# Nanobody changes against Treponema VapC

The target was VapC, a tRNA(fMet)-specific endonuclease of a type II toxin-antitoxin system from Treponema.

Target sequence: MKYFLDTNVIIDALKDKTELLRSHFEKVNSTDIYIPSIVIAELEYGALHSSNYERNKSLYELFIKEFAVIPFDRQCCESYGRIRQKLSEKGLVIGSNDMLIAATSITYSAVLVTHNVREFSRIDGLVVEDWLK

Starting nanobody, numbered sequentially along the chain: QVQLVESGGGLVQAGGSLRLSCAASGFLFSINVNHWYRQAPGKEREWVAAIIAAISIAHYADSVKGRFTISRDNAKNTVYLQMNSLKPEDTAVYYCNVVTGFLDEENYDYWGQGTQVTVSS

Predicted complex (target, then binder):
């Protein structure tokens, strides 16, 4: 089973939010955990936007170093188009980066780990888990 | 007041083992990342190991990989460095470092006073 981490999960792990998050990480092999490249882009922006770029970049780099990165590549483009079209037909809006992350997760048949279950649940075919529960 | 107290240093023969401890107190929130650094006489401080508290994932410098193990007791806010198969090159003052805060949180960087490790040939 592949698990793709959303940005908010990584942020909360680095802030050491709860024992629930630790327990989930302990139950899953690190080789089954992947980080979408769009998530890394969001972390880089977060570090640049912060008051201490070098410190915050070093912290998130330390986290992602352990896990494989999954790029948003050519294969993901078809899932993205389908997701965006279906949301448009329903009159629903989700963030542009969230659509890219969801497309990556669907393309590789992964479980998306996120705290933002309400937004991602709007996407058909996406399997979502919230590790704060 | 935030304090980091290192202990467990000393003199040991090559091939021996030591266990360093770093007890943290006075923190109002969880510790994010723990590091060990070391500094030999006349050399720059070098990174040795890190552990991310929330996920218990450890990282090591190539020079200590397979010989040293970093671990953490979250209930005690204490980090350990188990040093096995010690070499004279491991002789240094070992420093505990705690990094707190991420992104829009205030970043703080705390250091212990260090503990001497001396490995005799």
């Amino acid at each position: 089973m592949k698990y793709f981490l959303d940005t908010n999960v990584i942020i909360d792990a680095l802030k050491d939010k709860t024992e629930l998050l630790r327990s989930h990480f302990e139950k899953v092999n690190s080789t089954d955990i992947y980080i979408p490249s769009i998530v890394i882009a969001e972390l880089e922006y977060g570090a640049l936007h912060s008051s201490n770029y070098e410190r915050n970049k070093s912290l998130y780099e330390l986290f992602i170093k352990e896990f494989a990165v999954i790029p948003f590549d050519r294969q993901c483009c078809e899932s993205y188009g389908r997701i965006r079209q279906k949301l448009s037909e329903k009159g629903l809006v989700i963030g542009s980066n969230d659509m890219l992350i969801a497309a990556t997760s669907i393309t590789y048949s992964a479980v998306l780990v996120t705290h933002n279950v309400r937004e991602f649940s709007r996407i058909d075919g996406l399997v979502v888990e919230d590790w704060l529960k | 007041q935030v304090q980091l107290v290192e202990s467990g240093g000393g003199l040991v023969q090559a091939g021996g083992s030591l266990r360093l401890s770093c007890a943290a107190s006075g923190f109002l929130f969880s510790i994010n990342v723990n590091h060990w650094y070391r500094q030999a006489p006349g050399k720059e401080r070098e990174w040795v190991a890190a552990i991310i508290a929330a996920i218990s994932i450890a990282h090591y410098a190539d020079s200590v990989k397979g010989r040293f193990t970093i671990s953490r007791d979250n209930a005690k806010n204490t980090v350990y460095l188990q040093m096995n198969s010690l070499k004279p090159e491991d002789t240094a003052v070992y420093y505990c470092n705690v990094v707190t805060g991420f992104l829009d949180e205030e970043n703080y960087d705390y250091w212990g006073q260090g503990t001497q490790v001396t490995v005799s040939s």

All structures and shifts in binding described here were computed, and none was measured.

## CDR1, CDR2 and CDR3

Adding I31L and I52P to the binder was predicted to make binding far weaker. In CDR1, I31 had made no steady contact, while I52 in CDR2 had rested against the target's L62 and F63. The mutant could not be placed reliably. Proline may have distorted CDR2, but neither change was tested alone.

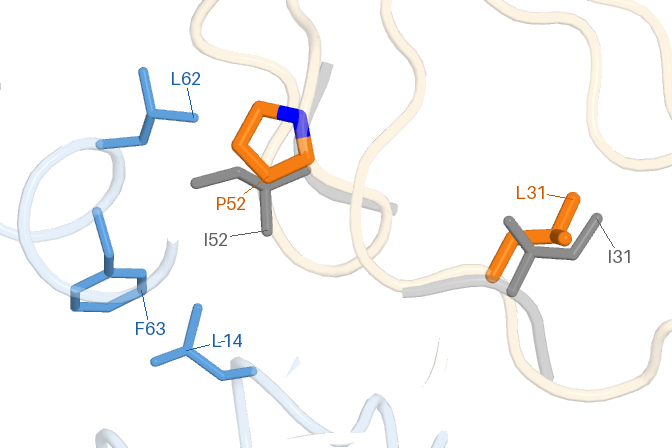
I52P and I31L near target L14, L62 and F63, with old side chains gray, new ones orange and target residues blue. Throughout, dashed lines are the polar contacts of just the one model drawn; the discussion ignores those that don't recur across predictions.

When L103A and D104T were applied to CDR3, predicted binding weakened sharply. L103 had lain against the target's I11, G46 and N56, with a backbone hydrogen bond to N56, and D104 had formed a salt bridge with target K15. No dependable pose emerged, plausibly because hydrophobic bulk and a charge were removed together.

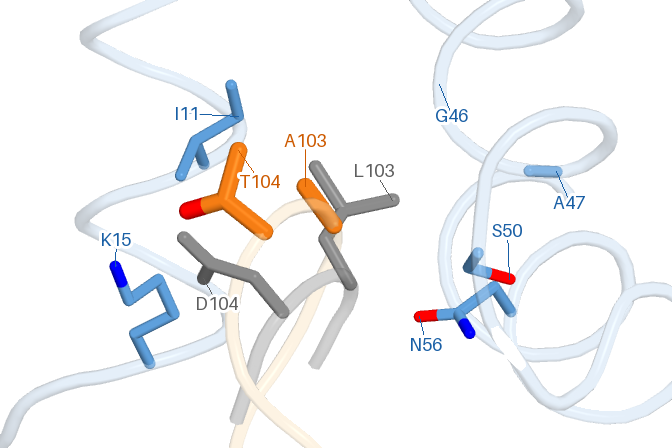
L103A and D104T near target I11, K15, G46 and N56.

N32I with I55T appeared to improve predicted binding. In CDR1, position 32 traded a hydrogen bond to the backbone of target L14 for packing against L14 and K15. In CDR2, the smaller T55 still touched target F25 and F63. The binder's A54 also reached target T18, and its framework N74 hydrogen-bonded to R22. The added packing may have helped, and both changes were carried forward.

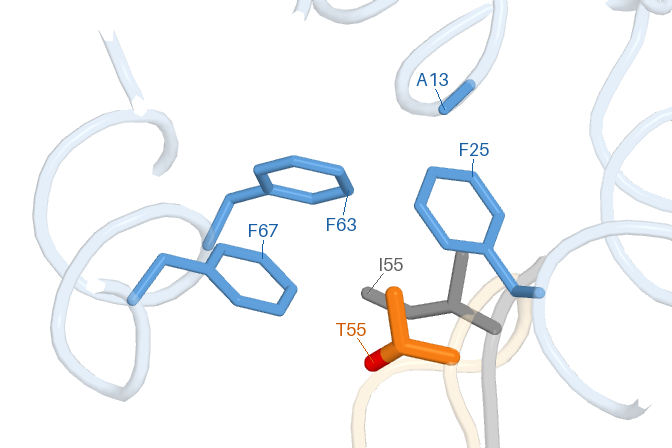
I55T near target A13, F25, F63 and F67.

## CDR3 around F102 and L103

As for V99L with F102V, the binder ended up binding far worse in the prediction than the best design so far. V99 had touched target L59, and the ring of F102 had spanned target I11, L14, N56, L59 and Y60. Valine could hardly cover that largely hydrophobic patch, but with no reliable pose the cause stayed uncertain.

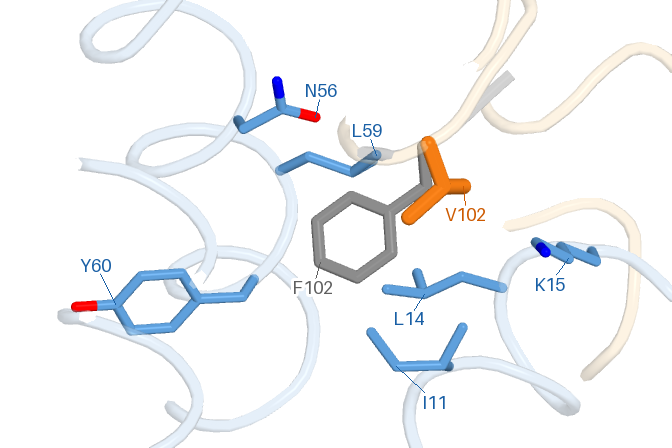
F102V near target I11, L14, N56, L59 and Y60.

With F102M and L103V in the binder, the complex was expected to be much less stable. M102 kept target L14, N56 and L59 but missed I11 and Y60, and V103 held none of leucine's contacts. Backbone hydrogen bonds from the binder's T100 and G101 to target R55 disappeared, as did the D104 salt bridge, suggesting that the wider loop had loosened.

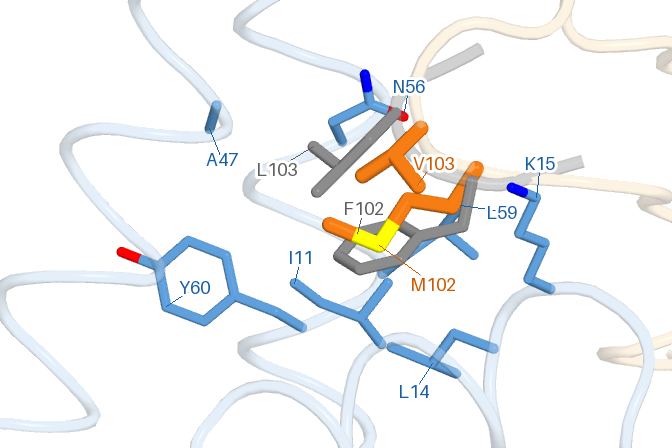
F102M and L103V near target I11, L14, N56, L59 and Y60.

S30N and F102Q, in CDR1 and CDR3, greatly weakened predicted binding. Position 30 only grazed the target's loop around K15 and D16, before and after. The polar Q102 left the hydrophobic patch and touched only target K15. The pose shifted, with the binder's L103 moving onto target L14 and L59, which apparently did not compensate.

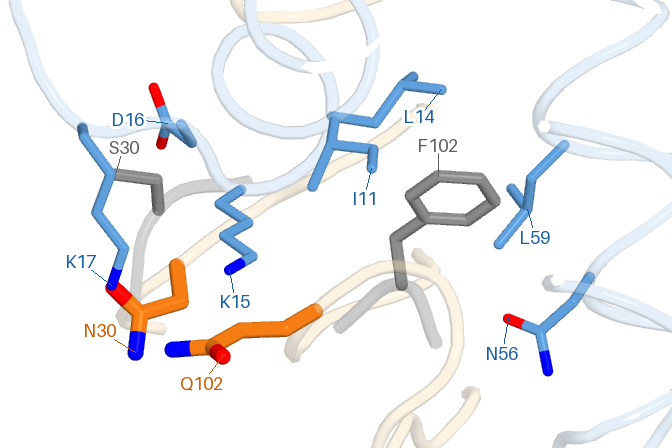
F102Q and S30N near target L14, K15, D16 and L59.

Adding L103F alone was predicted to make binding weaker. The ring kept all of leucine's contacts and added target A47, yet the binder's A54 lost target T18 and its H59 lost a hydrogen bond to E66. The larger side chain may have nudged the binder enough to disturb CDR2.

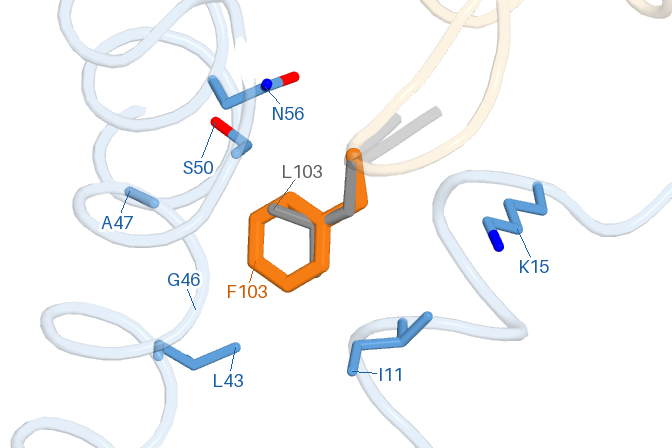
L103F near target I11, G46, A47 and N56.

## CDR2 and the CDR3 loop

When A54V and I57G were applied to CDR2, predicted binding strengthened. A54 had touched only target A13 and T18, whereas V54 also reached L21, F25 and F63, apparently filling a hydrophobic hollow. G57 gave up isoleucine's packing on target E66 and F67, but the binder's T55 gained packing and a hydrogen bond with E66. The pair joined the best design so far.

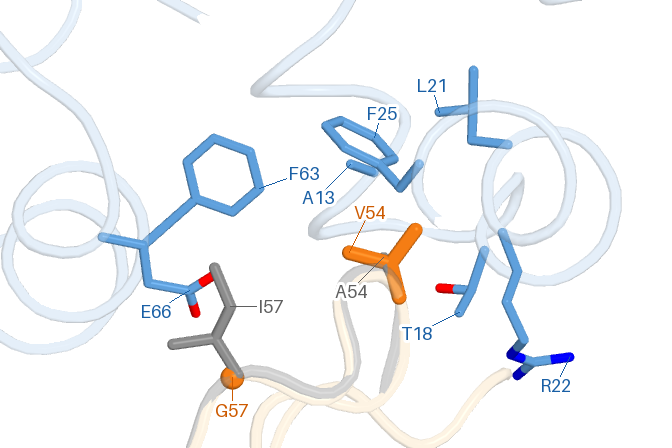
A54V and I57G near target A13, T18, L21, F25, F63 and E66.

F102A with L103V appeared to have little effect on predicted binding. Neither small side chain kept a steady contact, and the D104 salt bridge was lost, while the binder's I32 gained target K15 and its Y108 gained R55. These contacts did not explain why so much lost packing cost so little. The pair was not kept.

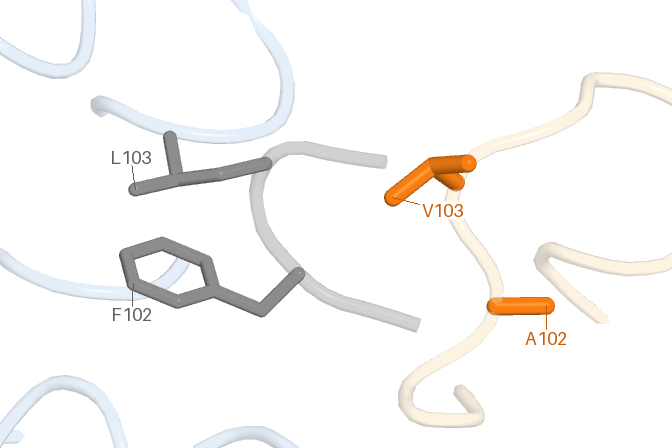
F102A and L103V, with the old binder laid onto the new pose and no target residue close enough to be drawn.

As for V54D with T55S, the binder was predicted to bind far worse. V54 had occupied the hollow by target L21, F25 and F63, and T55 had touched F25, F63 and E66. The mutant had no trustworthy pose. Burying a carboxylate there would probably be costly, although serine's missing methyl group could also have mattered.

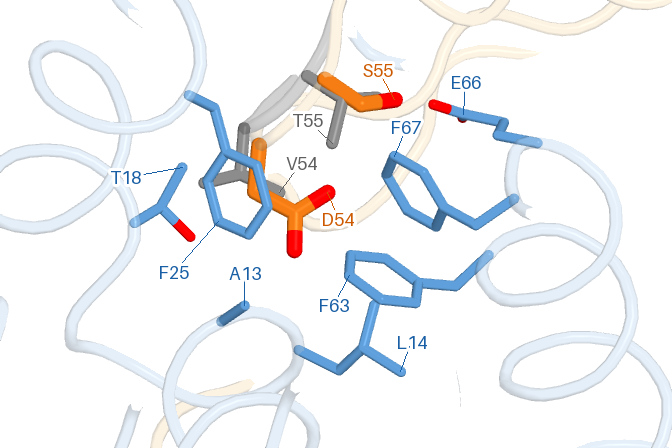
V54D and T55S laid onto the earlier design's pose, near target A13, T18, F25, F63 and E66.

With G57R and N107E, the complex was expected to be about as stable as before. R57 formed a salt bridge with target E66, which glycine had scarcely reached. In CDR3, E107 replaced a hydrogen bond to target R55 with a salt bridge and also bonded to N56. The binder's T55 lost its packing on E66 and D104 lost its salt bridge, perhaps cancelling the gains. Neither change was kept at this point.

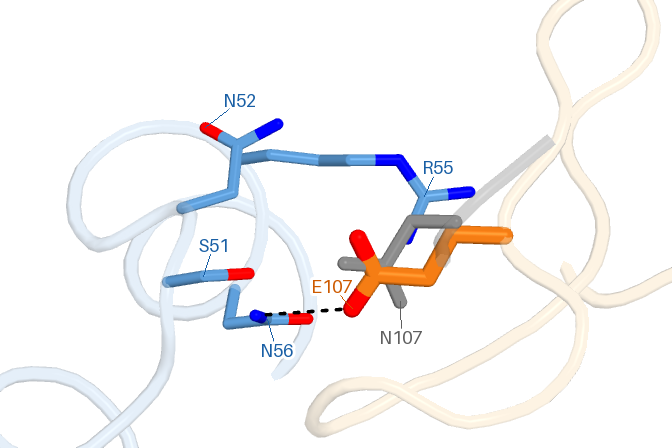
N107E near target S51, N52, R55 and N56.

V99E and D104P, both in CDR3, sharply weakened predicted binding. E99 left target L59 for a salt bridge with R55, while P104 gave up the salt bridge with K15. The binder's G101 and N107 lost hydrogen bonds to R55. The new charge may have competed for that arginine, or proline may have reshaped the loop.

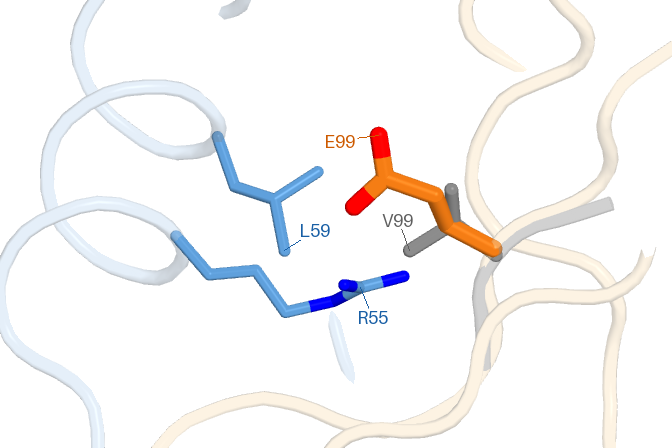
V99E near target R55 and L59.

Adding V54L and F102V was predicted to make binding far weaker. L54 gained target R22 but lost T18 and F63, and the neighboring T55 came off F25 and F63, suggesting that leucine fitted the hollow poorly. V102 touched target L14, K15 and L59 but lacked the ring's contacts with I11, N56 and Y60. Either change could have been responsible.

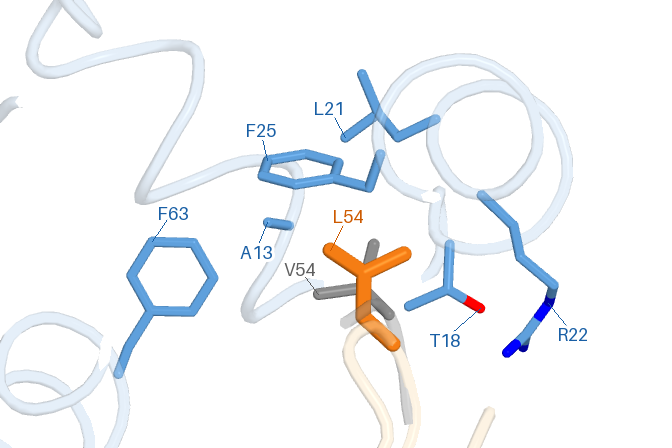
V54L near target A13, T18, L21, R22, F25 and F63.

## Binder positions 52, 32, 57 and 107

When I52L was applied alone, predicted binding strengthened, and the change was carried forward. Isoleucine had touched target L62, F63 and E66, whereas leucine touched only F63. The contacts did not account for the gain, though leucine's different branching may have eased the fit of CDR2.

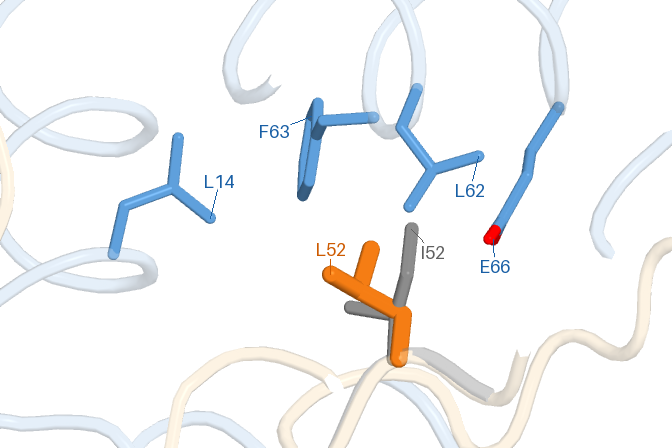
I52L near target L14, L62, F63 and E66.

I32Y with G57H appeared to impair predicted binding severely. I32 had lain against target L14 and L59. Y32 left L59 and ran along L14, K15 and D16, hydrogen-bonding to their backbone, while H57 added packing and a hydrogen bond with target E66. However, the binder's T55 lost F63 and its N107 lost a hydrogen bond to R55, so the bulkier residues may have displaced more useful contacts.

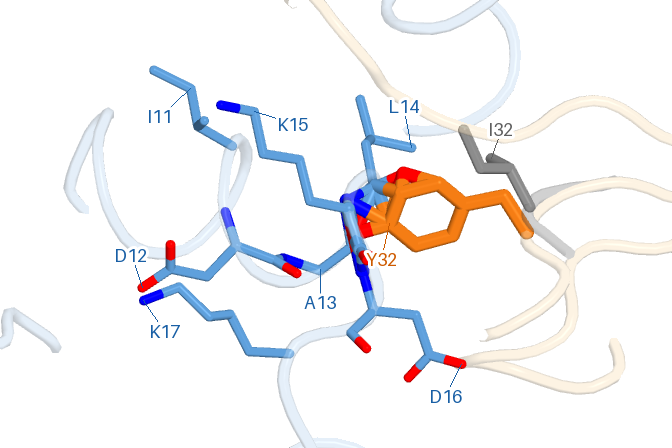
I32Y near target L14, K15 and D16.

As for I32T with N107E, the binder ended up binding better in the prediction, and both changes were kept. T32 preserved the packing on target L14 and L59 and added a hydrogen bond to the L14 backbone, combining what isoleucine and asparagine had offered. E107 turned the hydrogen bond to target R55 into a salt bridge and bonded to N52 and N56. Since N107E had also appeared in a neutral pair, its own contribution remained uncertain.

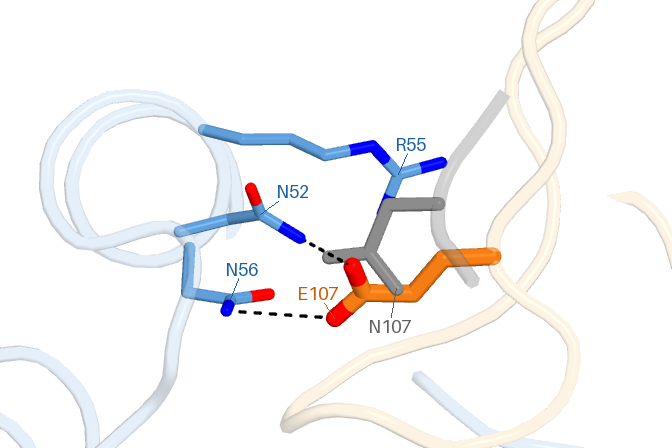
N107E near target N52, R55 and N56.

## The whole interface

The best design overall carried N32T, I52L, A54V, I55T, I57G and N107E. It was predicted to bind far better than the starting nanobody, with a confidently modelled interface.

Final sequence: QVQLVESGGGLVQAGGSLRLSCAASGFLFSITVNHWYRQAPGKEREWVAAILAVTSGAHYADSVKGRFTISRDNAKNTVYLQMNSLKPEDTAVYYCNVVTGFLDEEEYDYWGQGTQVTVSS

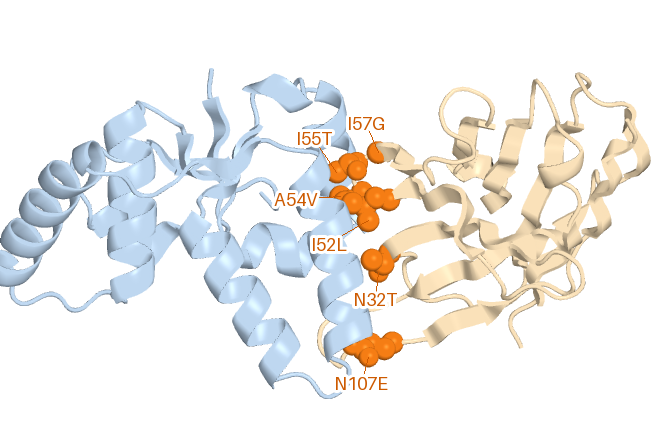
The final complex, with the target pale blue, the binder pale orange and side chains that differ from the start as orange spheres.

The predictions favored closely fitting hydrophobic side chains on two parts of the target. In CDR2, V54 filled the hollow by target A13, T18, L21, F25 and F63, supported by L52 on L62 and F63 and by T55, which combined aromatic packing with a hydrogen bond to E66. In CDR3, F102 covered target I11, L14, L59 and Y60, and L103 lay against I11, G46 and N56. Keeping both looked safest, although one mutant lost both with little predicted cost.

Around these patches, the predictions favored a small side chain at binder position 32 that could both pack and hydrogen-bond at target L14. They also favored acidic CDR3 residues facing the target's basic ones, with E107 and D109 at R55 and E105 at K15. Binder position 57 needed no side chain.

The clearest change to avoid was phenylalanine at binder position 103. With less certainty, because they came in pairs, the predictions also disfavored aspartate or leucine at 54, tyrosine at 32, glutamate at 99, proline at 52 or 104, and most replacements of F102. Extra contacts or salt bridges alone did not reliably improve predicted binding.